# Tuning a Nanobody Against a Uma2 Family Endonuclease

The target was a Uma2 family endonuclease from Pseudomonadota, possibly a single domain of the full protein. The site addressed by the nanobody consisted mostly of loops and helical residues, mixing charged side chains with small nonpolar surfaces.

Target sequence: MSTSALLEPSATPALAVQPTIPTRHRWSVSEFQRMGETGFFDPESRLELIEGELFEMAPIGTFHASIVDILNRQFGRALEDSALVRIQNPIVLGGHTEPQPDLTLLRVRSYFEEHPHAEDVLLLVEVSDSTVQYDREIKLPLYARHAIPEVWLVIVPQRCIEVYRIPQPEYGDYQTRLHAREGVLAPVLLPRVEIRLDELFIY

Starting nanobody: QVQLVESGGGLVQAEGSLRLSCLVSGDTFRLYTLGWYRQAPGKQREFVARIYVNGDTDYADSVRGRFTISKDNSKKTLYLQMGSLQPEDTAVYYCRLAYAIEYWGQGTQVTVSS

Structure prediction before any mutation:
């Protein structure tokens, strides 16, 4: 139980001009990309821009990397020409967010001139080992607010995929949540692209 | 099915203004990234303006400061307010919607006379 001093700032009775209070700068994607292009960031750093703030990600562990490798192989076999696979490369979500999802399936087009935007994403996969709380509490609502159509959180310690479908951008969540531990899983937008979970969770 | 109906094009004098509209059918308007593109005769289609789901906007350098993109979710309508029009802005303007799959309108002609 905490009782602070009761004094609230008194308002002056005249129409006083409020002093300017310093605010945190919200970095834009353009600013972030420019800093990267000029060599400002340590090339060994894994940085994401999330709603104007820079986040430094932890190094990738061997279970995380192996799961990404297996997913890449299974998607590569199943996709043919229906989508492109991106591995740990940026996407742009509006003017102030550029995350690096572990894997995305993208609509087929050229990306030489710009990174993919939310509109290009058919499926987004995050592999969570030690970062499960961050992925559920920060990344998932972020993806929902940007209408990413389907997100898979691969929960390495639990050997399951949490599947999120039907984004509700106004609420920052997904209408549908499923758990997949065995059998076959496919994205809603790519129903013939099947991932076999017994070939993914081999540990 | 998603249908797009563009309107508001026409002939206007240099330095004039026009407002383009794109009425969208369907229940998922709020999920689209929305944009305007244009194509002048003999040229490739080029980006003009984009509005993201969260309301952020992006503009081609050639129109920044002169054009304003906006949307009205209740009316399911995308807008492009075009000001300080120049003859170089003459083109067919297309409404574009994207949510994993993209949809294009039929286009509306804008002609700016000097």

All structures and binding outcomes described here came from computation, not measurement. Residues are numbered sequentially along each chain, not by an antibody scheme.

In the starting model, the nanobody's CDR1 reached target Glu119, Ala147, Pro169 and Glu170. CDR2 extended from target Gly94, Gly95 and His117 across to His146 and Pro169, while CDR3 met target Arg107, Glu119, Ala147 and Pro149. Each mutant was compared with the parent sequence, meaning the best design up to that point.

## Tyr99→Trp

The predicted outcome of Tyr99→Trp for target engagement was an improvement. In CDR3, tyrosine had rested against target Ala147 and Pro149. Tryptophan kept the Pro149 contact, reached Pro167 and hydrogen-bonded to the Ala147 backbone. Its indole probably suited this patch by offering both a broad face for prolines and an NH donor. The change was carried forward.

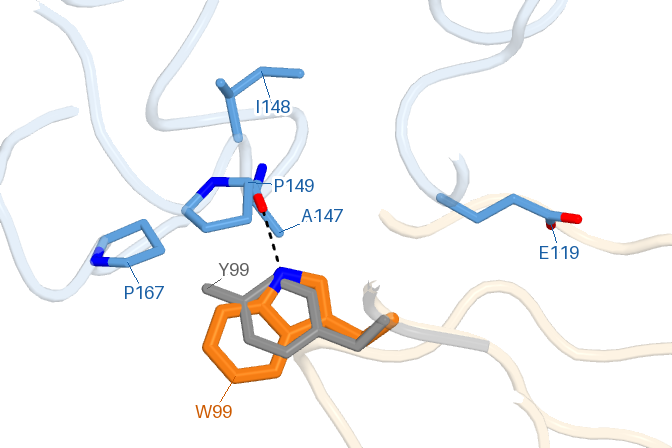
Tyr99→Trp near target Ala147, Pro149 and Pro167, with the old side chain gray, the new one orange and target residues blue. Dashes in these pictures mark polar contacts in a single prediction; the discussion ignores those that don't recur across predictions.

## Asn54→His + Ala98→Phe

For predicted binding, Asn54→His + Ala98→Phe was strongly detrimental. Asn54 in CDR2 had touched target His146, and Ala98 in CDR3 had touched target Glu119. The mutant could not be placed reliably. Either new ring might have crowded the interface, but their effects could not be separated.

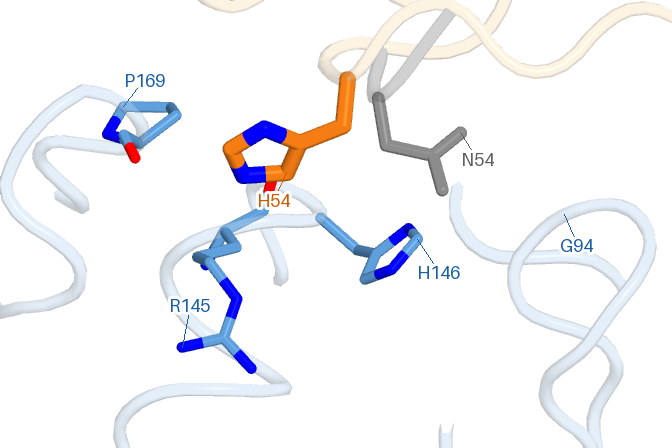
Asn54→His near target Arg145, His146 and Pro169.

## Leu31→Val + Asp56→Arg

The Leu31→Val + Asp56→Arg mutant, set against the parent sequence, was a much weaker predicted binder. Leu31 in CDR1 had covered target Ala147 and Pro169, while Asp56 in CDR2 had hydrogen-bonded to the backbone of target Gly95. No dependable arrangement emerged, leaving both valine's shorter reach and the charge reversal as possible causes.

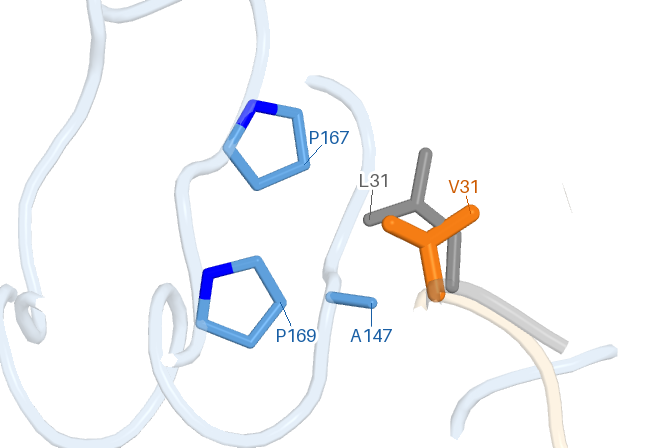
Leu31→Val, overlaid on the parent's pose, near target Ala147 and Pro169.

## Asn54→Asp + Ala100→Gly

The computed result of Asn54→Asp + Ala100→Gly was a large loss of engagement. Asn54 had lain against target His146, and Ala100 in CDR3 had shared a main-chain hydrogen bond with target Glu119. The mutant's position was uncertain. The added charge or glycine's extra flexibility could have unsettled it.

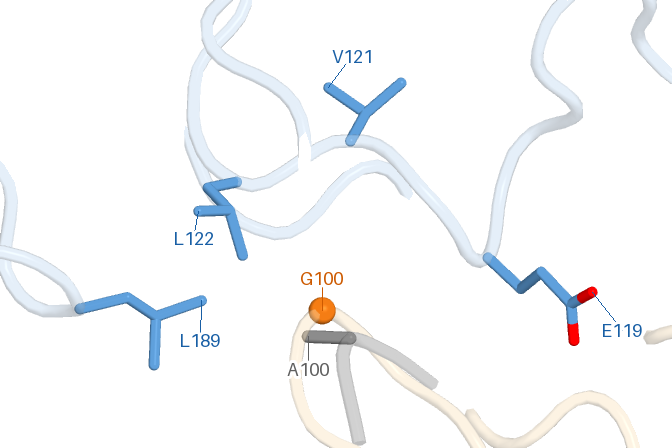
Ala100→Gly near target Glu119, Leu122 and Leu189.

## Trp99→Phe

For modelled binding, Trp99→Phe was very harmful. Tryptophan had bonded to the backbone of target Ala147 and leaned on Pro149 and Pro167, whereas phenylalanine yielded no trustworthy complex. Its ring lacks the polar group that tryptophan and tyrosine each carry, suggesting that aromatic character alone was insufficient.

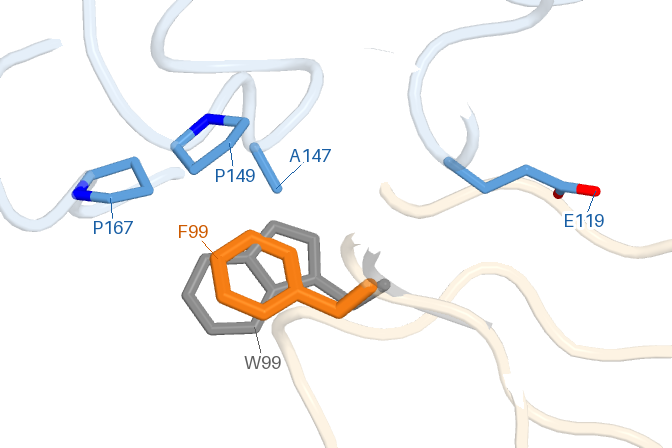
Trp99→Phe near target Ala147, Pro149 and Pro167.

## Arg30→Trp

The Arg30→Trp mutant was predicted to bind far more weakly than the parent sequence. Arg30 in CDR1 had formed a salt bridge with target Glu170, but tryptophan found no lasting partner. Gains elsewhere, binder Arg50 pairing with target Glu114 and binder Trp99 touching target Ala147, did not compensate. The bulky indole may have fitted this polar spot poorly.

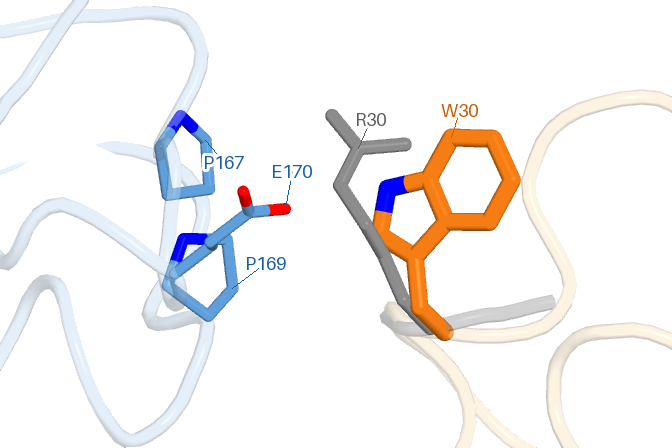
Arg30→Trp near target Pro169 and Glu170.

## Tyr52→His

The expected effect of Tyr52→His on engagement was essentially no change. In CDR2, tyrosine had touched target Gly94 and His117, also hydrogen-bonding to the latter. Histidine retained only Gly94, which suggested that the His117 interactions contributed little. The parent sequence kept tyrosine.

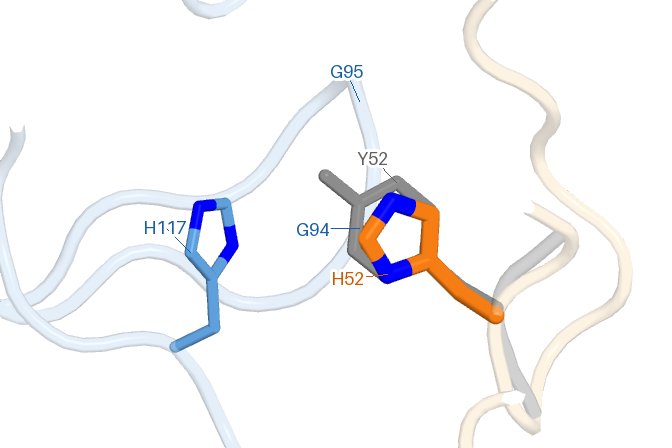
Tyr52→His near target Gly94 and His117.

## Arg30→Lys + Asp56→His

For computed binding, Arg30→Lys + Asp56→His was severely detrimental. The original residues had engaged target Glu170 and the Gly95 backbone, respectively, and their replacements could not be located with confidence. Lysine preserved a positive charge while histidine removed a negative one, but this pair alone could not show which mattered.

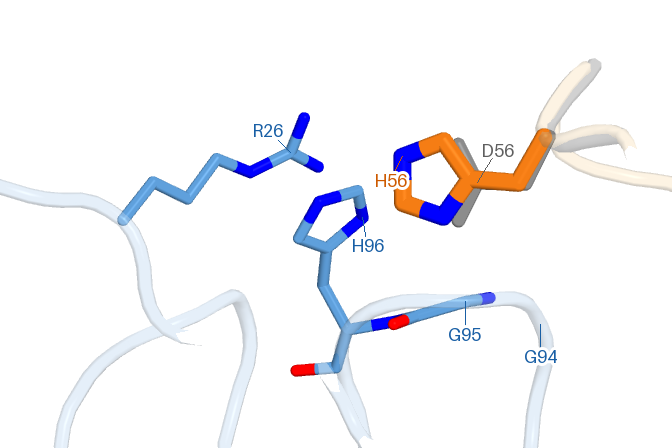
Asp56→His, overlaid on the parent's pose, near target Arg26, Gly95 and His96.

## Ala100→Arg

Compared with the parent sequence, the Ala100→Arg mutant was a much poorer predicted binder. Arginine kept the main-chain bond to target Glu119 and added contact with target Leu189, so the contacts did not explain the loss. A long, charged side chain may have been costly beside nonpolar residues.

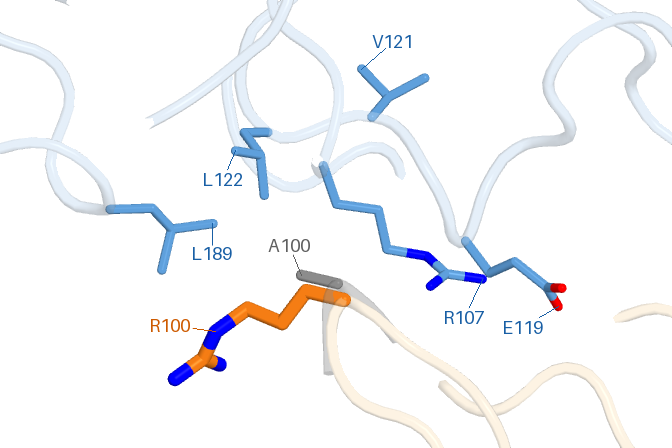
Ala100→Arg near target Arg107, Glu119, Leu122 and Leu189.

## Asp56→His

The predicted outcome of Asp56→His alone was a large loss of engagement. Aspartate had hydrogen-bonded to the backbone of target Gly95, while the histidine mutant had no well-defined placement. This change could therefore have accounted for the earlier loss alongside Arg30→Lys, and it suggested that this target loop preferred a carboxylate.

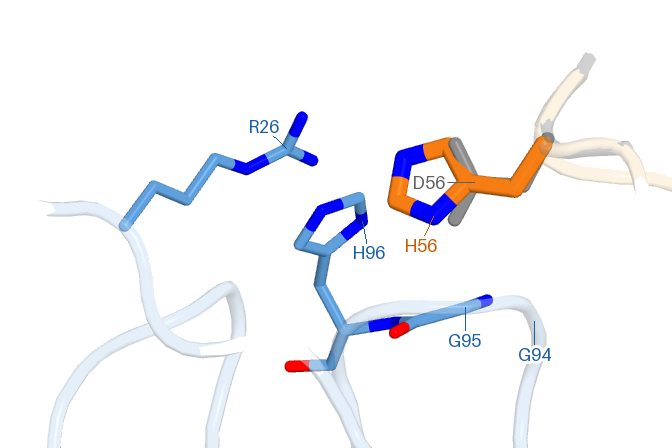
Asp56→His, superimposed on the parent's pose, beside target Arg26, Gly94, Gly95 and His96.

## Val53→Ile

For expected binding, Val53→Ile was highly unfavorable. Valine in CDR2 had nestled against target Ala147 and Pro169, but isoleucine left the complex unresolved. Since isoleucine is equally nonpolar in character and only a carbon larger, space was probably tight.

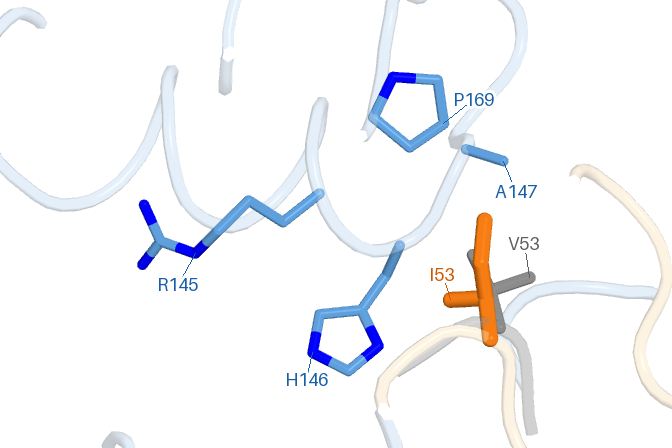
Val53→Ile near target His146, Ala147 and Pro169.

## Arg30→His

The Arg30→His mutant was modelled as a roughly equivalent binder to the parent sequence. Histidine gave up the salt bridge to target Glu170 and settled against target Pro169. The bridge thus appeared replaceable, and its loss alone was unlikely to explain the tryptophan result. Arginine was retained.

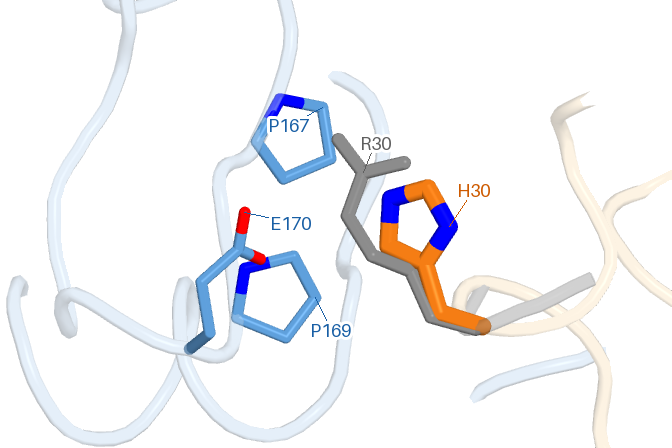
Arg30→His near target Pro169 and Glu170.

## Tyr52→Glu

Tyr52→Glu left computed engagement about the same. Like histidine, glutamate kept contact with target Gly94 and lost the interactions with target His117. Tolerance of such different side chains implied that this position needed no aromatic ring. The change was not adopted.

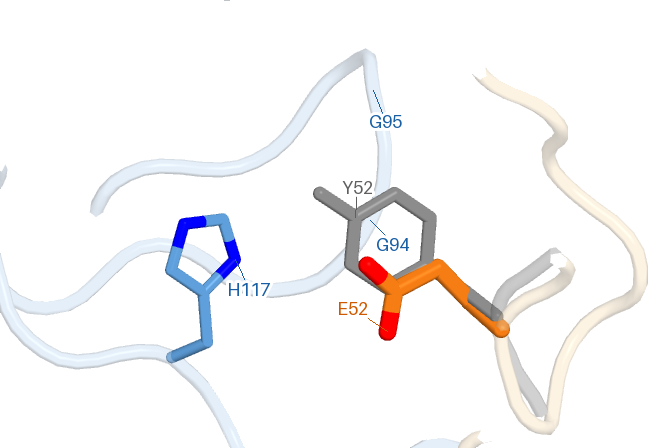
Tyr52→Glu near target Gly94 and His117.

## Asp56→Glu + Ala100→Val

For predicted binding, Asp56→Glu + Ala100→Val was beneficial. Glu56 preserved the bond to the target Gly95 backbone, added a salt bridge with target Arg26, and both touched and hydrogen-bonded to target His96. Its extra methylene apparently carried the same charge within reach of new partners.

Val100 maintained the main-chain bond to target Glu119 and gained nonpolar contact with target Leu122 and Leu189, while binder Thr33 lost touch with Glu119. Either change could have driven the gain, and both entered the parent sequence.

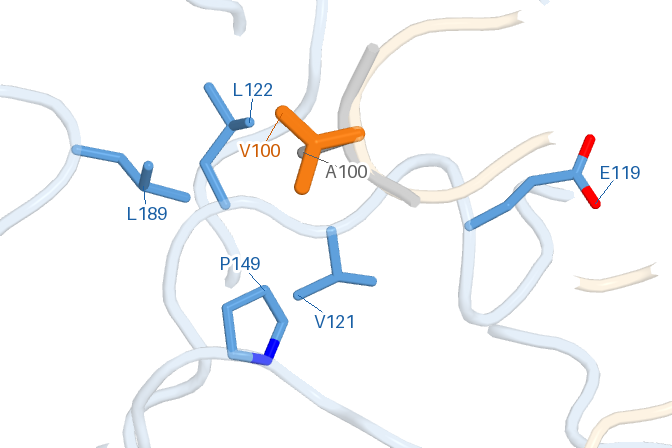
Ala100→Val near target Glu119, Leu122 and Leu189.

## Glu56→Asp + Val100→Gly

Against the updated parent sequence, the Glu56→Asp + Val100→Gly mutant was a far weaker predicted binder. Aspartate touched target Gly94 and still bonded to Gly95 and His96, but lost Arg26. Glycine kept the backbone bond to target Glu119 but lost Leu122 and Leu189. Contacts gained by binder Thr33, Tyr52 and Trp99 seemingly could not offset the shortened side chains.

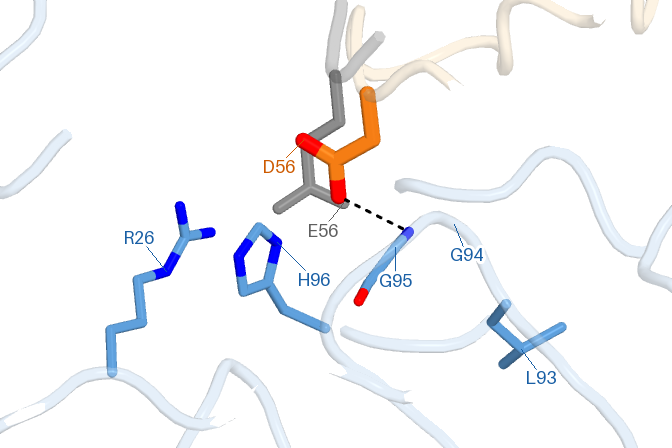
Glu56→Asp near target Arg26, Gly95 and His96.

## Asn54→His + Glu56→Asp

The modelled consequence of Asn54→His + Glu56→Asp was a steep loss of engagement. Histidine touched target His146, as asparagine had. Aspartate lost the salt bridge to target Arg26 and only grazed Gly95 and His96. The contacts pointed toward position 56, although a cost from histidine could not be excluded.

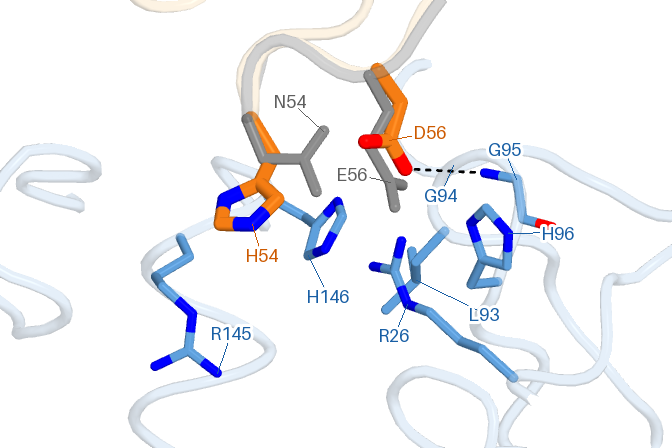
Glu56→Asp and Asn54→His near target Arg26, Gly95, His96 and His146.

## Val53→Tyr

For computed binding, Val53→Tyr was strongly detrimental. Valine's fit against target Ala147 and Pro169 gave way to a complex with no reliable geometry. Together with the isoleucine result, this supported the inference that larger side chains did not fit here.

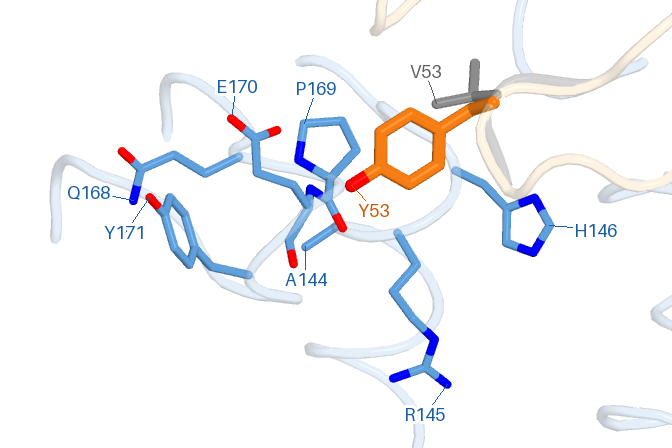
Val53→Tyr, overlaid on the parent's pose, near target Arg145, His146 and Pro169.

## Glu102→Asp

The Glu102→Asp mutant, set against the parent sequence, was a stronger predicted binder. Glu102 in CDR3 had paired with target Arg107 in the starting design but only brushed it in the current parent. Aspartate restored that salt bridge, and binder Thr33 regained contact with target Glu119, now with a hydrogen bond. The shorter acid may have positioned its charge better. The change was kept.

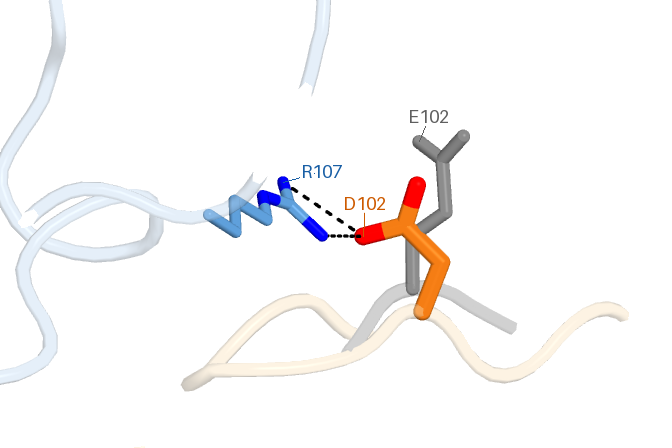
Glu102→Asp beside target Arg107.

## Asp56→Glu + Tyr99→Trp + Ala100→Val + Glu102→Asp

The best design combined these changes and was predicted to bind far better than the starting nanobody, although its modelled interface carried only moderate confidence.

Final sequence: QVQLVESGGGLVQAEGSLRLSCLVSGDTFRLYTLGWYRQAPGKQREFVARIYVNGETDYADSVRGRFTISKDNSKKTLYLQMGSLQPEDTAVYYCRLAWVIDYWGQGTQVTVSS

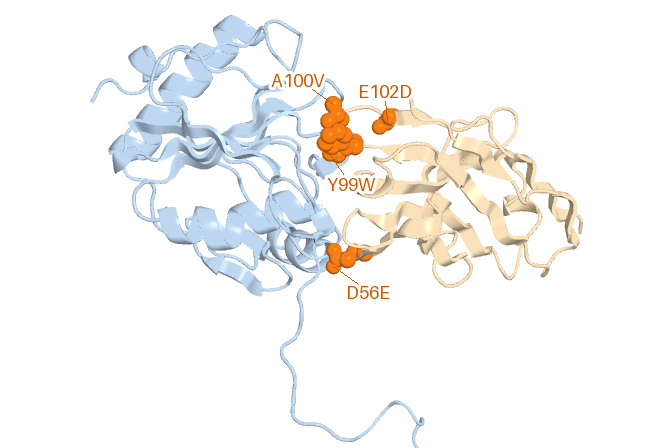
The final complex, with the target pale blue, the binder pale orange and side chains that differ from the start as orange spheres.

## What the predictions favored

The predictions favored acids of suitable length opposite the target's arginines: glutamate at binder position 56 for Arg26 and the Gly95–His96 loop, and aspartate at 102 for Arg107. They also favored tryptophan at 99 against target Ala147 and Pro149, and compact nonpolar residues at 53 and 100, facing target Ala147 and Pro169, and Leu122 and Leu189, respectively. The benefit of binder Glu56 and Val100 was seen only as a pair. Target Glu119 remained a hub, met by binder Thr33, Arg96, Ala98 and the backbone of Val100.

Binder position 52 tolerated histidine or glutamate, and position 30 tolerated histidine. The predictions disfavored enlarging Val53, as well as tryptophan at 30, histidine at 56, phenylalanine at 99 and arginine at 100. Changes at 31, 54 and 98, and glycine at 100, appeared only in unfavorable pairs, so they warranted caution without being individually ruled out.